Researcher: A loop histidine, surrounded by residues from both antibody chains, marks this site on a putative pre-16S rRNA nuclease from Pseudomonadota.

The target is: MTQSALERLSQDAIIICFDYGLARIGVAIGNMLTKTARPLRIISWKTNEQKWKEITSLLSEWTPAAIVVGVPRHADGEPNSMTATCQKFANQLEGRFHLPVVREDERFSSVEAERENSGADYIDDEAAAVILEQWLRRKEQ

The starting antibody Fv is: VH: QITLKESGPTLVKPTQTLTLTCTVSGFSLTDYIVNWIRQPPGKALEWLGVINFFGFEFYNAAFMSRLTITKDNSKNQVVLTMNNMDPVDTATYYCARPLGKVVMIGLAYWGQGTLVTVSS VL: DIQMTQSPSSLSASVGDRVTITCKASQDIPGALAWYQQKPGKAPKLLIYDATTLHTGVPDRFSGSGYGTDFTFTISSLQPEDIATYFCQQVERLPWTFGQGTKLEIK

Here is the predicted structure of the unmutated complex.
């Protein structure tokens, strides 16, 4: 998604963020006007079909204008075990829903720093909310 | 009662610009995304692109330098513009709508198609 | 781009025969596959989506199976009105891509 395309989002557009994992997906919601995000829910599934039905239902309910997907990496920028999986998930969202998808780099994010410093895990939807709020407030530097 | 109909010229000369209009009925362009697809004679279908509810364009990279898709929700029209036409662009052009409004699974509703021939 | 390869390119069969057509994706597409029927001079008609789900109004002699990269479309008992070209489509990622088609004729 180009910089000019991002500028076309209305200020009250709904944005959904996914923290994608192999067993669970954390979901957060926010908008451009308030630049705040909140946890929404955790999606879990037994089958790939269930996963996509849940995602479809979520997007039907909220009708977001754009999606953010967190993409983790090692601190040095090298891919970690989840990098390719999250990028594939972002591609699937674009193919299946025709929505613009932002791939948010999670390196040195508040989520990653909090996990390292405290040893505590965020609940998946709370992690998604941190990622989304970070993106909403960052803007191009 | 759901219908899509492609309209525009059936003969275009090389280098000219093609403009096709898809007029829809029985549903709203605020509820469903319309796709443009073409089929060269005797060959596979080729997905060209869409414009989504929020005005974001998604184009097949093979055509994106020549391709513009616009829509007018109040007129129930989706417009395909393709510049610099060449005889290899001779094809039947279709507009089509997916089954659902959120997930783009399965193109359930198609226009009848319009054959566009590109020759001198 | 994900390439979709169908086999065979053409097929002749008798009324009542079981007909099988295969479709192979060049990359993993889990179950994100549709099957279409196209008669000469007509627009495609959706038969199956999500690899296995029969679209409303499609006769149950049509079925689909497969997951990942290898998919099969079956007509359990061929009828005269089934003369057409059949093709698959992946919807996993953009650009959407279609198989080249299998032309089906009755002996």
């Amino acid at each position: 998604m180009t910089q000019s395309a991002l500028e076309r989002l209305s200020q009250d557009a709904i944005i959904i963020c996914f923290d994608y994992g192999l067993a669970r997906i954390g979901v957060a919601i926010g908008n451009m006007l308030t630049k705040t995000a909140r946890p929404l829910r955790i999606i879990s599934w037994k089958t790939n079909e269930q996963k996509w039905k849940e995602i479809t239902s979520l997007l039907s309910e909220w009708t977001p204008a754009a999606i953010v997907v967190g993409v983790p990496r090692h601190a040095d920028g090298e891919p970690n075990s989840m990098t390719a999986t999250c990028q594939k998930f972002a591609n699937q969202l674009e193919g299946r829903f025709h929505l613009p998808v932002v791939r948010e780099d999670e390196r040195f994010s508040s989520v990653e720093a909090e996990r390292e410093n405290s040893g505590a895990d965020y609940i998946d939807d709370e992690a998604a909310a941190v990622i989304l709020e970070q993106w909403l407030r960052r803007k191009e530097q | 009662q759901i219908t899509l109909k492609e309209s525009g010229p059936t003969l275009v000369k090389p280098t000219q610009t093609l403009t096709l209009t898809c007029t829809v009925s029985g549903f709203s362009l605020t509820d469903y995304i319309v796709n443009w697809i073409r089929q060269p004679p005797g060959k596979a279908l080729e997905w060209l692109g869409v414009i989504n509810f929020f005005g974001f364009e998604f184009y097949n990279a093979a055509f994106m330098s020549r391709l513009t898709i616009t829509k007018d929700n109040s007129k129930n029209q989706v417009v395909l513009t393709m510049n610099n036409m060449d005889p290899v662009d001779t094809a039947t052009y279709y507009c089509a709508r997916p089954l659902g409004k959120v997930v783009m699974i399965g193109l359930a509703y198609w226009g009848q198609g319009t054959l566009v021939t590109v020759s001198s | 781009d994900i390439q979709m390869t169908q086999s065979p390119s053409s097929l002749s069969a008798s009324v009542g025969d079981r007909v099988t057509i295969t479709c192979k994706a060049s990359q993993d597409i889990p179950g994100a596959l549709a099957w279409y029927q196209q008669k000469p001079g007509k627009a495609p008609k959706l038969l199956i989506y999500d690899a296995t789900t029969l679209h409303t109004g499609v006769p149950d002699r049509f079925s689909g199976s497969g997951y990942g990269t290898d998919f099969t479309f079956t007509i359990s008992s061929l009828q005269p009105e089934d003369i057409a070209t059949y093709f698959c489509q992946q919807v996993e990622r953009l650009p959407w891509t279609f198989g080249q088609g299998t032309k089906l004729e009755i002996k």

Modeller: That is His98. HC and LC mark heavy- and light-chain residues, numbered sequentially along each chain; unprefixed residues are the target's. All structures and binding effects here are computed, not measured.

Researcher: What does tryptophan in place of LC Glu92 do? The glutamate hydrogen-bonds to Gln92 and forms a salt bridge with Arg96.

Modeller: The design ranks far worse than the start. No reliable pose emerges, so the new contacts are unknown. Losing the charge pairing is a plausible cause.

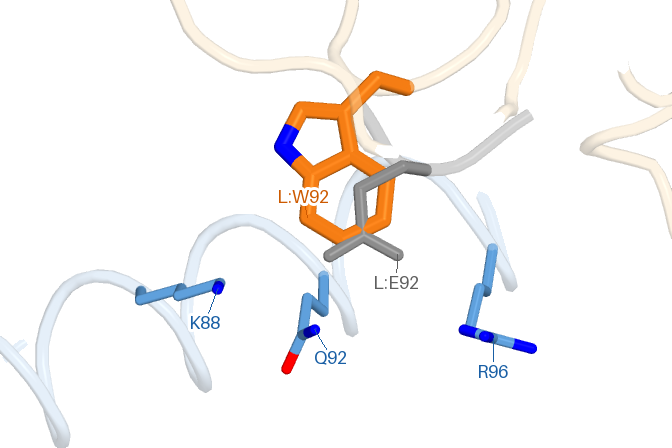
Tryptophan (orange) in place of LC Glu92 (gray), with the target's Lys88, Gln92 and Arg96 in blue. The close-ups each come from a single predicted structure, whose polar contacts are dashed; some don't hold up in repeat predictions, and the text doesn't count them.

Researcher: And glutamate in place of HC Val102, which rests against Leu59, Ser60 and Phe97?

Modeller: Computed binding goes down sharply. The binder's placement is again uncertain, but this largely nonpolar patch probably accommodates a charge poorly.

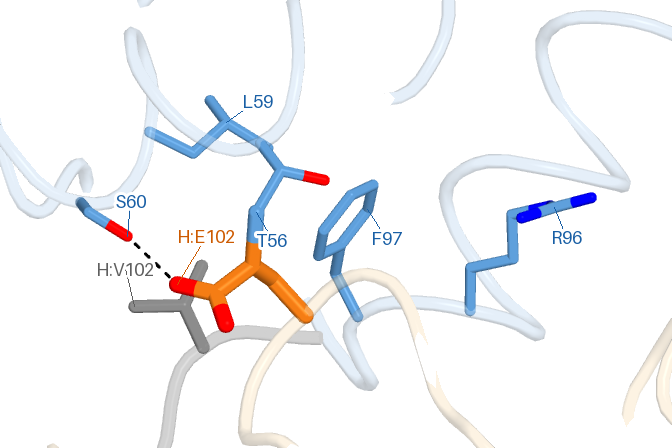
Glutamate in place of HC Val102, with the target's Leu59, Ser60 and Phe97.

Researcher: HC Val103 touches Thr56 and Phe97. What about tryptophan in its place?

Modeller: That ranks better and becomes the running best. Tryptophan keeps both contacts and adds Arg96, which HC Met104 stops packing against. The broad ring likely covers more of this surface.

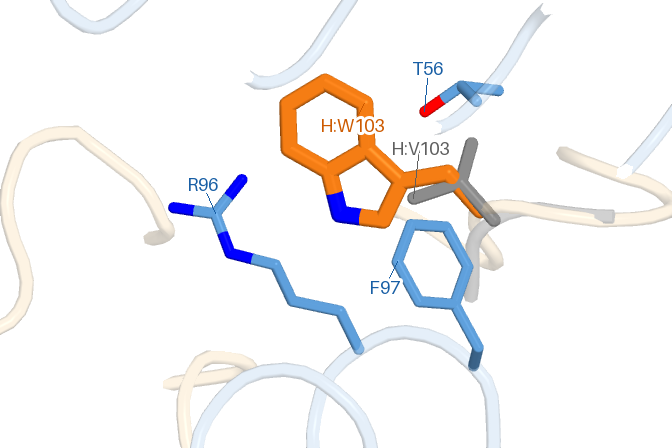
Tryptophan in place of HC Val103, with the target's Thr56, Arg96 and Phe97.

Researcher: What about glutamate in place of HC Phe54, which meets Pro64, Ala65 and Leu99 from CDR-H2?

Modeller: Predicted binding is greatly reduced. Only the Ala65 contact survives, suggesting that a carboxylate is a poor substitute for a ring against these nonpolar residues.

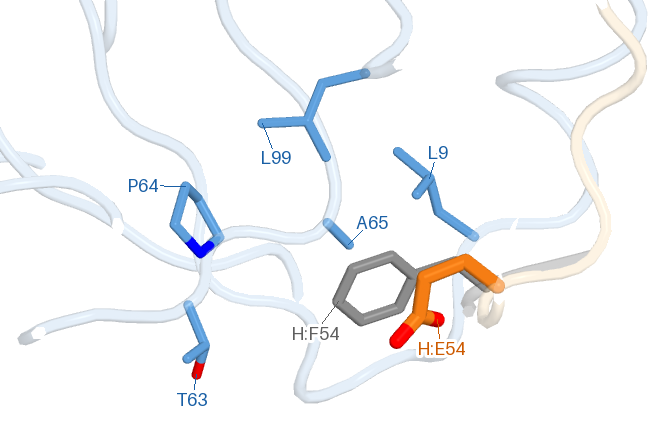
Glutamate in place of HC Phe54, with the target's Pro64, Ala65 and Leu99.

Researcher: In CDR-L3, LC Arg93 touches Asn91. How does tyrosine in its place fare?

Modeller: Computed binding goes up, and the mutation joins the running best. Tyrosine lies against Lys88, Asn91 and Gln92 and hydrogen-bonds to Gln92; elsewhere, the HC Gly55 backbone bonds to Arg8. A neutral ring may suit this helix, which already carries positive charges.

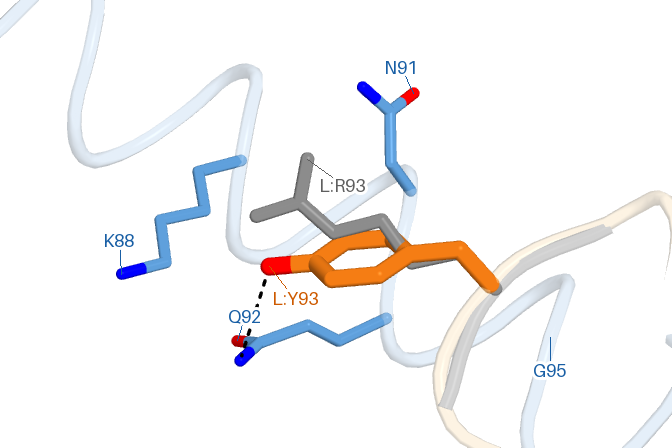
Tyrosine in place of LC Arg93, with the target's Lys88, Asn91 and Gln92.

Researcher: Take aspartate in place of that LC Tyr93, together with methionine in place of HC Phe58, which covers His98, Leu99 and Pro100.

Modeller: The pair ranks worse than the running best. Methionine misses Pro100, and aspartate only grazes Asn91 and Gly95. Either loss of packing could be responsible.

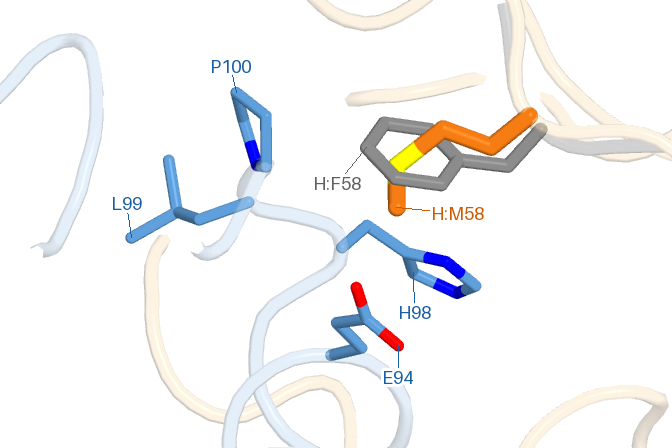
Methionine in place of HC Phe58, with the target's His98, Leu99 and Pro100.

Researcher: What happens with serine in place of HC Glu57, the salt-bridge partner of Arg8?

Modeller: Predicted binding is reduced. Serine finds no lasting contact, and HC Gly55 and HC Phe56 also let go of Arg8. The glutamate may hold that arginine in position for its neighbours.

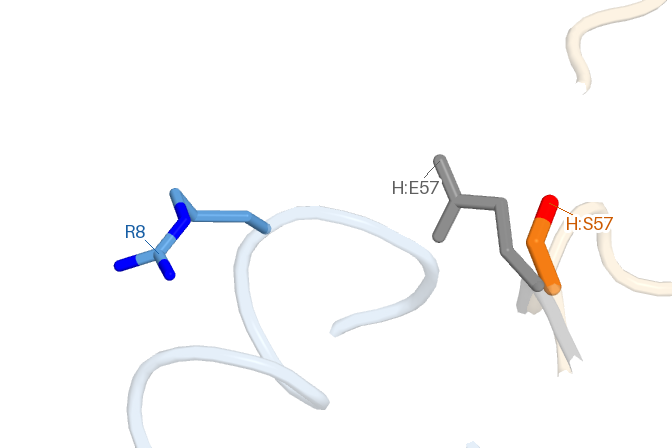
Serine in place of HC Glu57, with the target's Arg8.

Researcher: Consider histidine in place of HC Phe54, currently against Pro64 and Ala65, plus valine in place of HC Trp103, against Thr56, Arg96 and Phe97.

Modeller: Predicted binding is essentially unchanged, and neither mutation is kept. Histidine touches Ala65 and hydrogen-bonds to the Pro64 backbone. Valine loses Arg96, but HC Met104 gains packing and a backbone hydrogen bond there. These gains may offset the missing tryptophan.

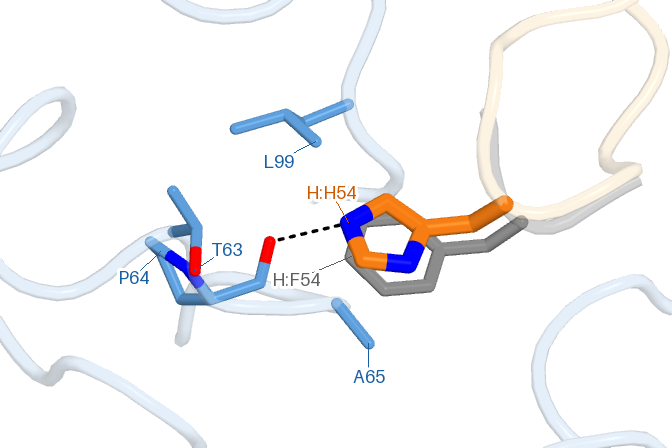
Histidine in place of HC Phe54, with the target's Pro64 and Ala65.

Researcher: How about tyrosine in place of LC Asp28 with glycine in place of LC Glu92? Those acids pair with Lys88 and Arg96, respectively.

Modeller: This design ranks far worse. Tyrosine has no stable contact, and glycine only brushes the helix. Losing the salt bridges probably matters, though their separate shares are unknown.

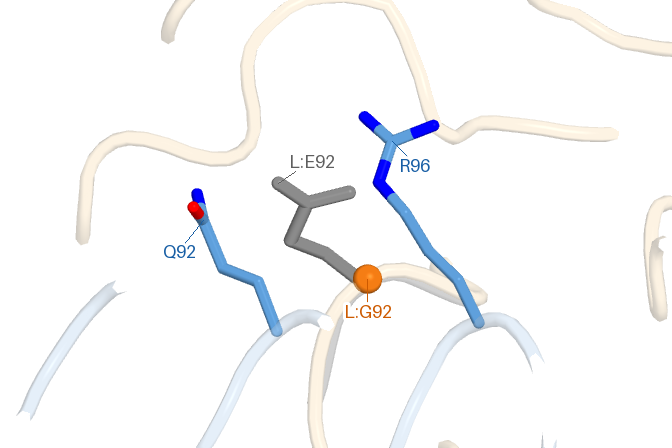
Glycine in place of LC Glu92, with the target's Gln92 and Arg96.

Researcher: And isoleucine in place of HC Phe53, which has no consistent target contact?

Modeller: It ranks about level, so the running best stands. Isoleucine skims Thr63, and small contact gains elsewhere apparently add little.

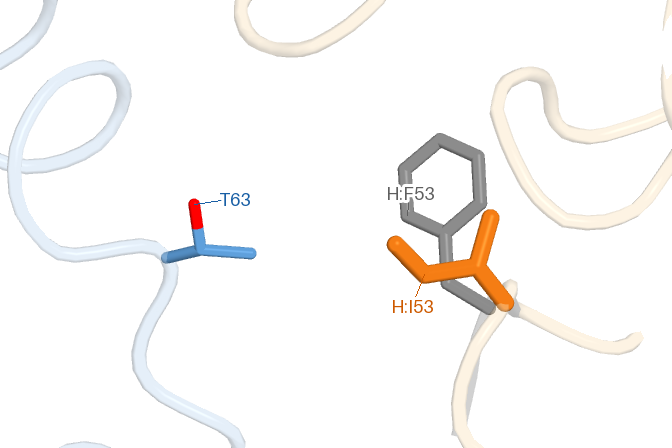
Isoleucine in place of HC Phe53, with the target's Thr63.

Researcher: HC Phe56 sits against Ala5, Arg8, Leu9 and Pro100. What does tyrosine in its place do?

Modeller: Computed binding holds about steady, and phenylalanine stays. Tyrosine keeps Ala5 and Pro100 while trading Arg8 and Leu9 for Met1, seemingly an even exchange.

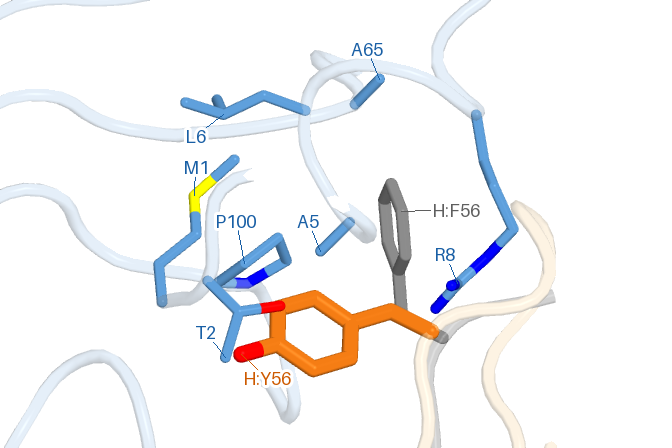
Tyrosine in place of HC Phe56, with the target's Met1, Ala5, Arg8 and Pro100.

Researcher: What about histidine in place of HC Phe54 alone, at the Pro64 and Ala65 contact?

Modeller: Predicted binding is about unchanged, and the mutation is not kept. Histidine touches just Ala65, and HC Gly55 loses its bond to Arg8. Glutamate also touches just Ala65, so its penalty likely reflects its charge or lack of a ring.

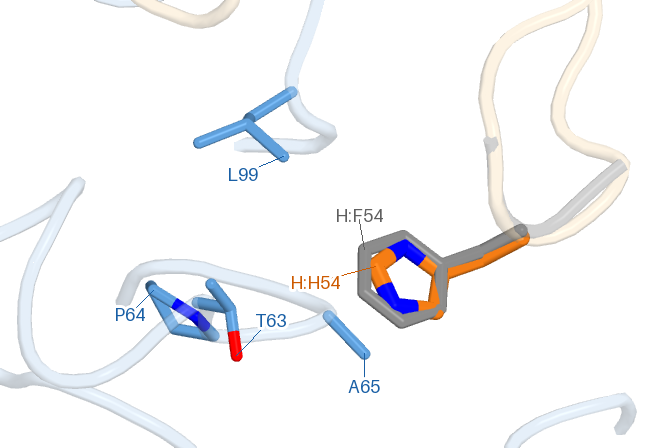
Histidine in place of HC Phe54, with the target's Thr63, Pro64, Ala65 and Leu99.

Researcher: Take asparagine in place of HC Ile33, which grazes Phe97 and His98, with isoleucine in place of HC Phe53, which lacks a steady contact.

Modeller: Predicted binding is improved, and both enter the running best. Asparagine grazes the same residues, and isoleucine brushes Thr63. HC Phe54 gains Thr63 and HC Tyr59 gains Met1, while some packing against Thr56, Lys88 and His98 disappears. Since HC Ile53 alone makes little difference, the asparagine or the combination probably matters, but the contacts do not explain how.

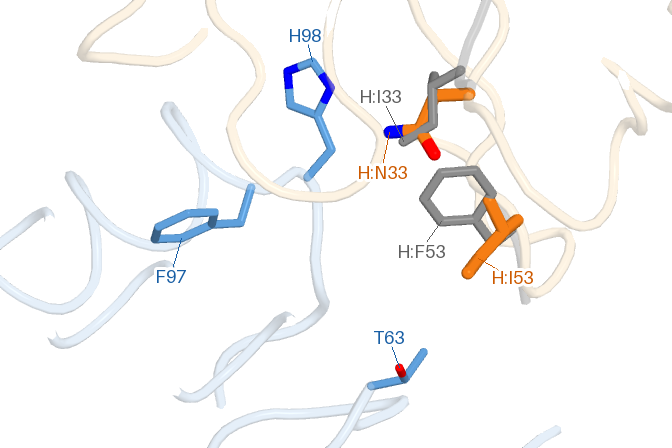
Asparagine in place of HC Ile33 and isoleucine in place of HC Phe53, with the target's Thr63, Phe97 and His98.

Researcher: And asparagine in place of LC Leu94, which lies against Glu94 and Gly95?

Modeller: The design ranks about the same, so leucine remains. Asparagine hydrogen-bonds to His98, perhaps making up for the lost packing.

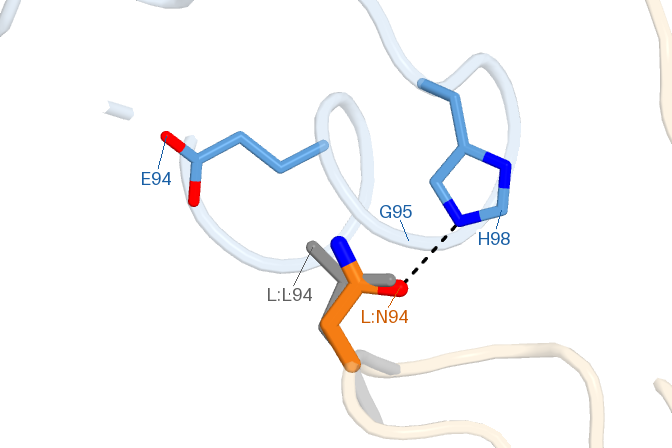
Asparagine in place of LC Leu94, with the target's Glu94, Gly95 and His98.

Researcher: Which design is best overall?

Modeller: The one carrying HC Asn33, HC Ile53, HC Trp103 and LC Tyr93. It ranks far better than the start, with a confidently predicted interface.

Its sequence is: VH: QITLKESGPTLVKPTQTLTLTCTVSGFSLTDYNVNWIRQPPGKALEWLGVINIFGFEFYNAAFMSRLTITKDNSKNQVVLTMNNMDPVDTATYYCARPLGKVWMIGLAYWGQGTLVTVSS VL: DIQMTQSPSSLSASVGDRVTITCKASQDIPGALAWYQQKPGKAPKLLIYDATTLHTGVPDRFSGSGYGTDFTFTISSLQPEDIATYFCQQVEYLPWTFGQGTKLEIK

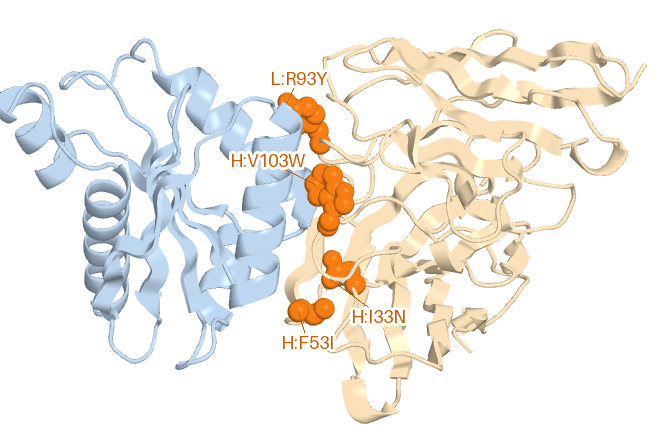
The whole final complex, with the target pale blue, the binder pale orange and side chains that differ from the start as orange spheres.

Researcher: What does this target want from a binder?

Modeller: The predictions favor acids facing its arginines: LC Glu92 at Arg96 and HC Glu57 at Arg8. They also favor aromatic rings along the helix bearing Arg96, from LC Tyr93 and HC Trp103, although valine can replace the latter alongside HC His54.

In the modelled interface, HC Val50, HC Asn52, HC Phe58 and LC Trp96 surround His98. HC Val102 supplies nonpolar packing, HC position 54 accepts phenylalanine or histidine, and HC position 56 accepts phenylalanine or tyrosine. The predictions argue against glutamate at HC positions 54 and 102, and against giving up the salt bridges to the arginines.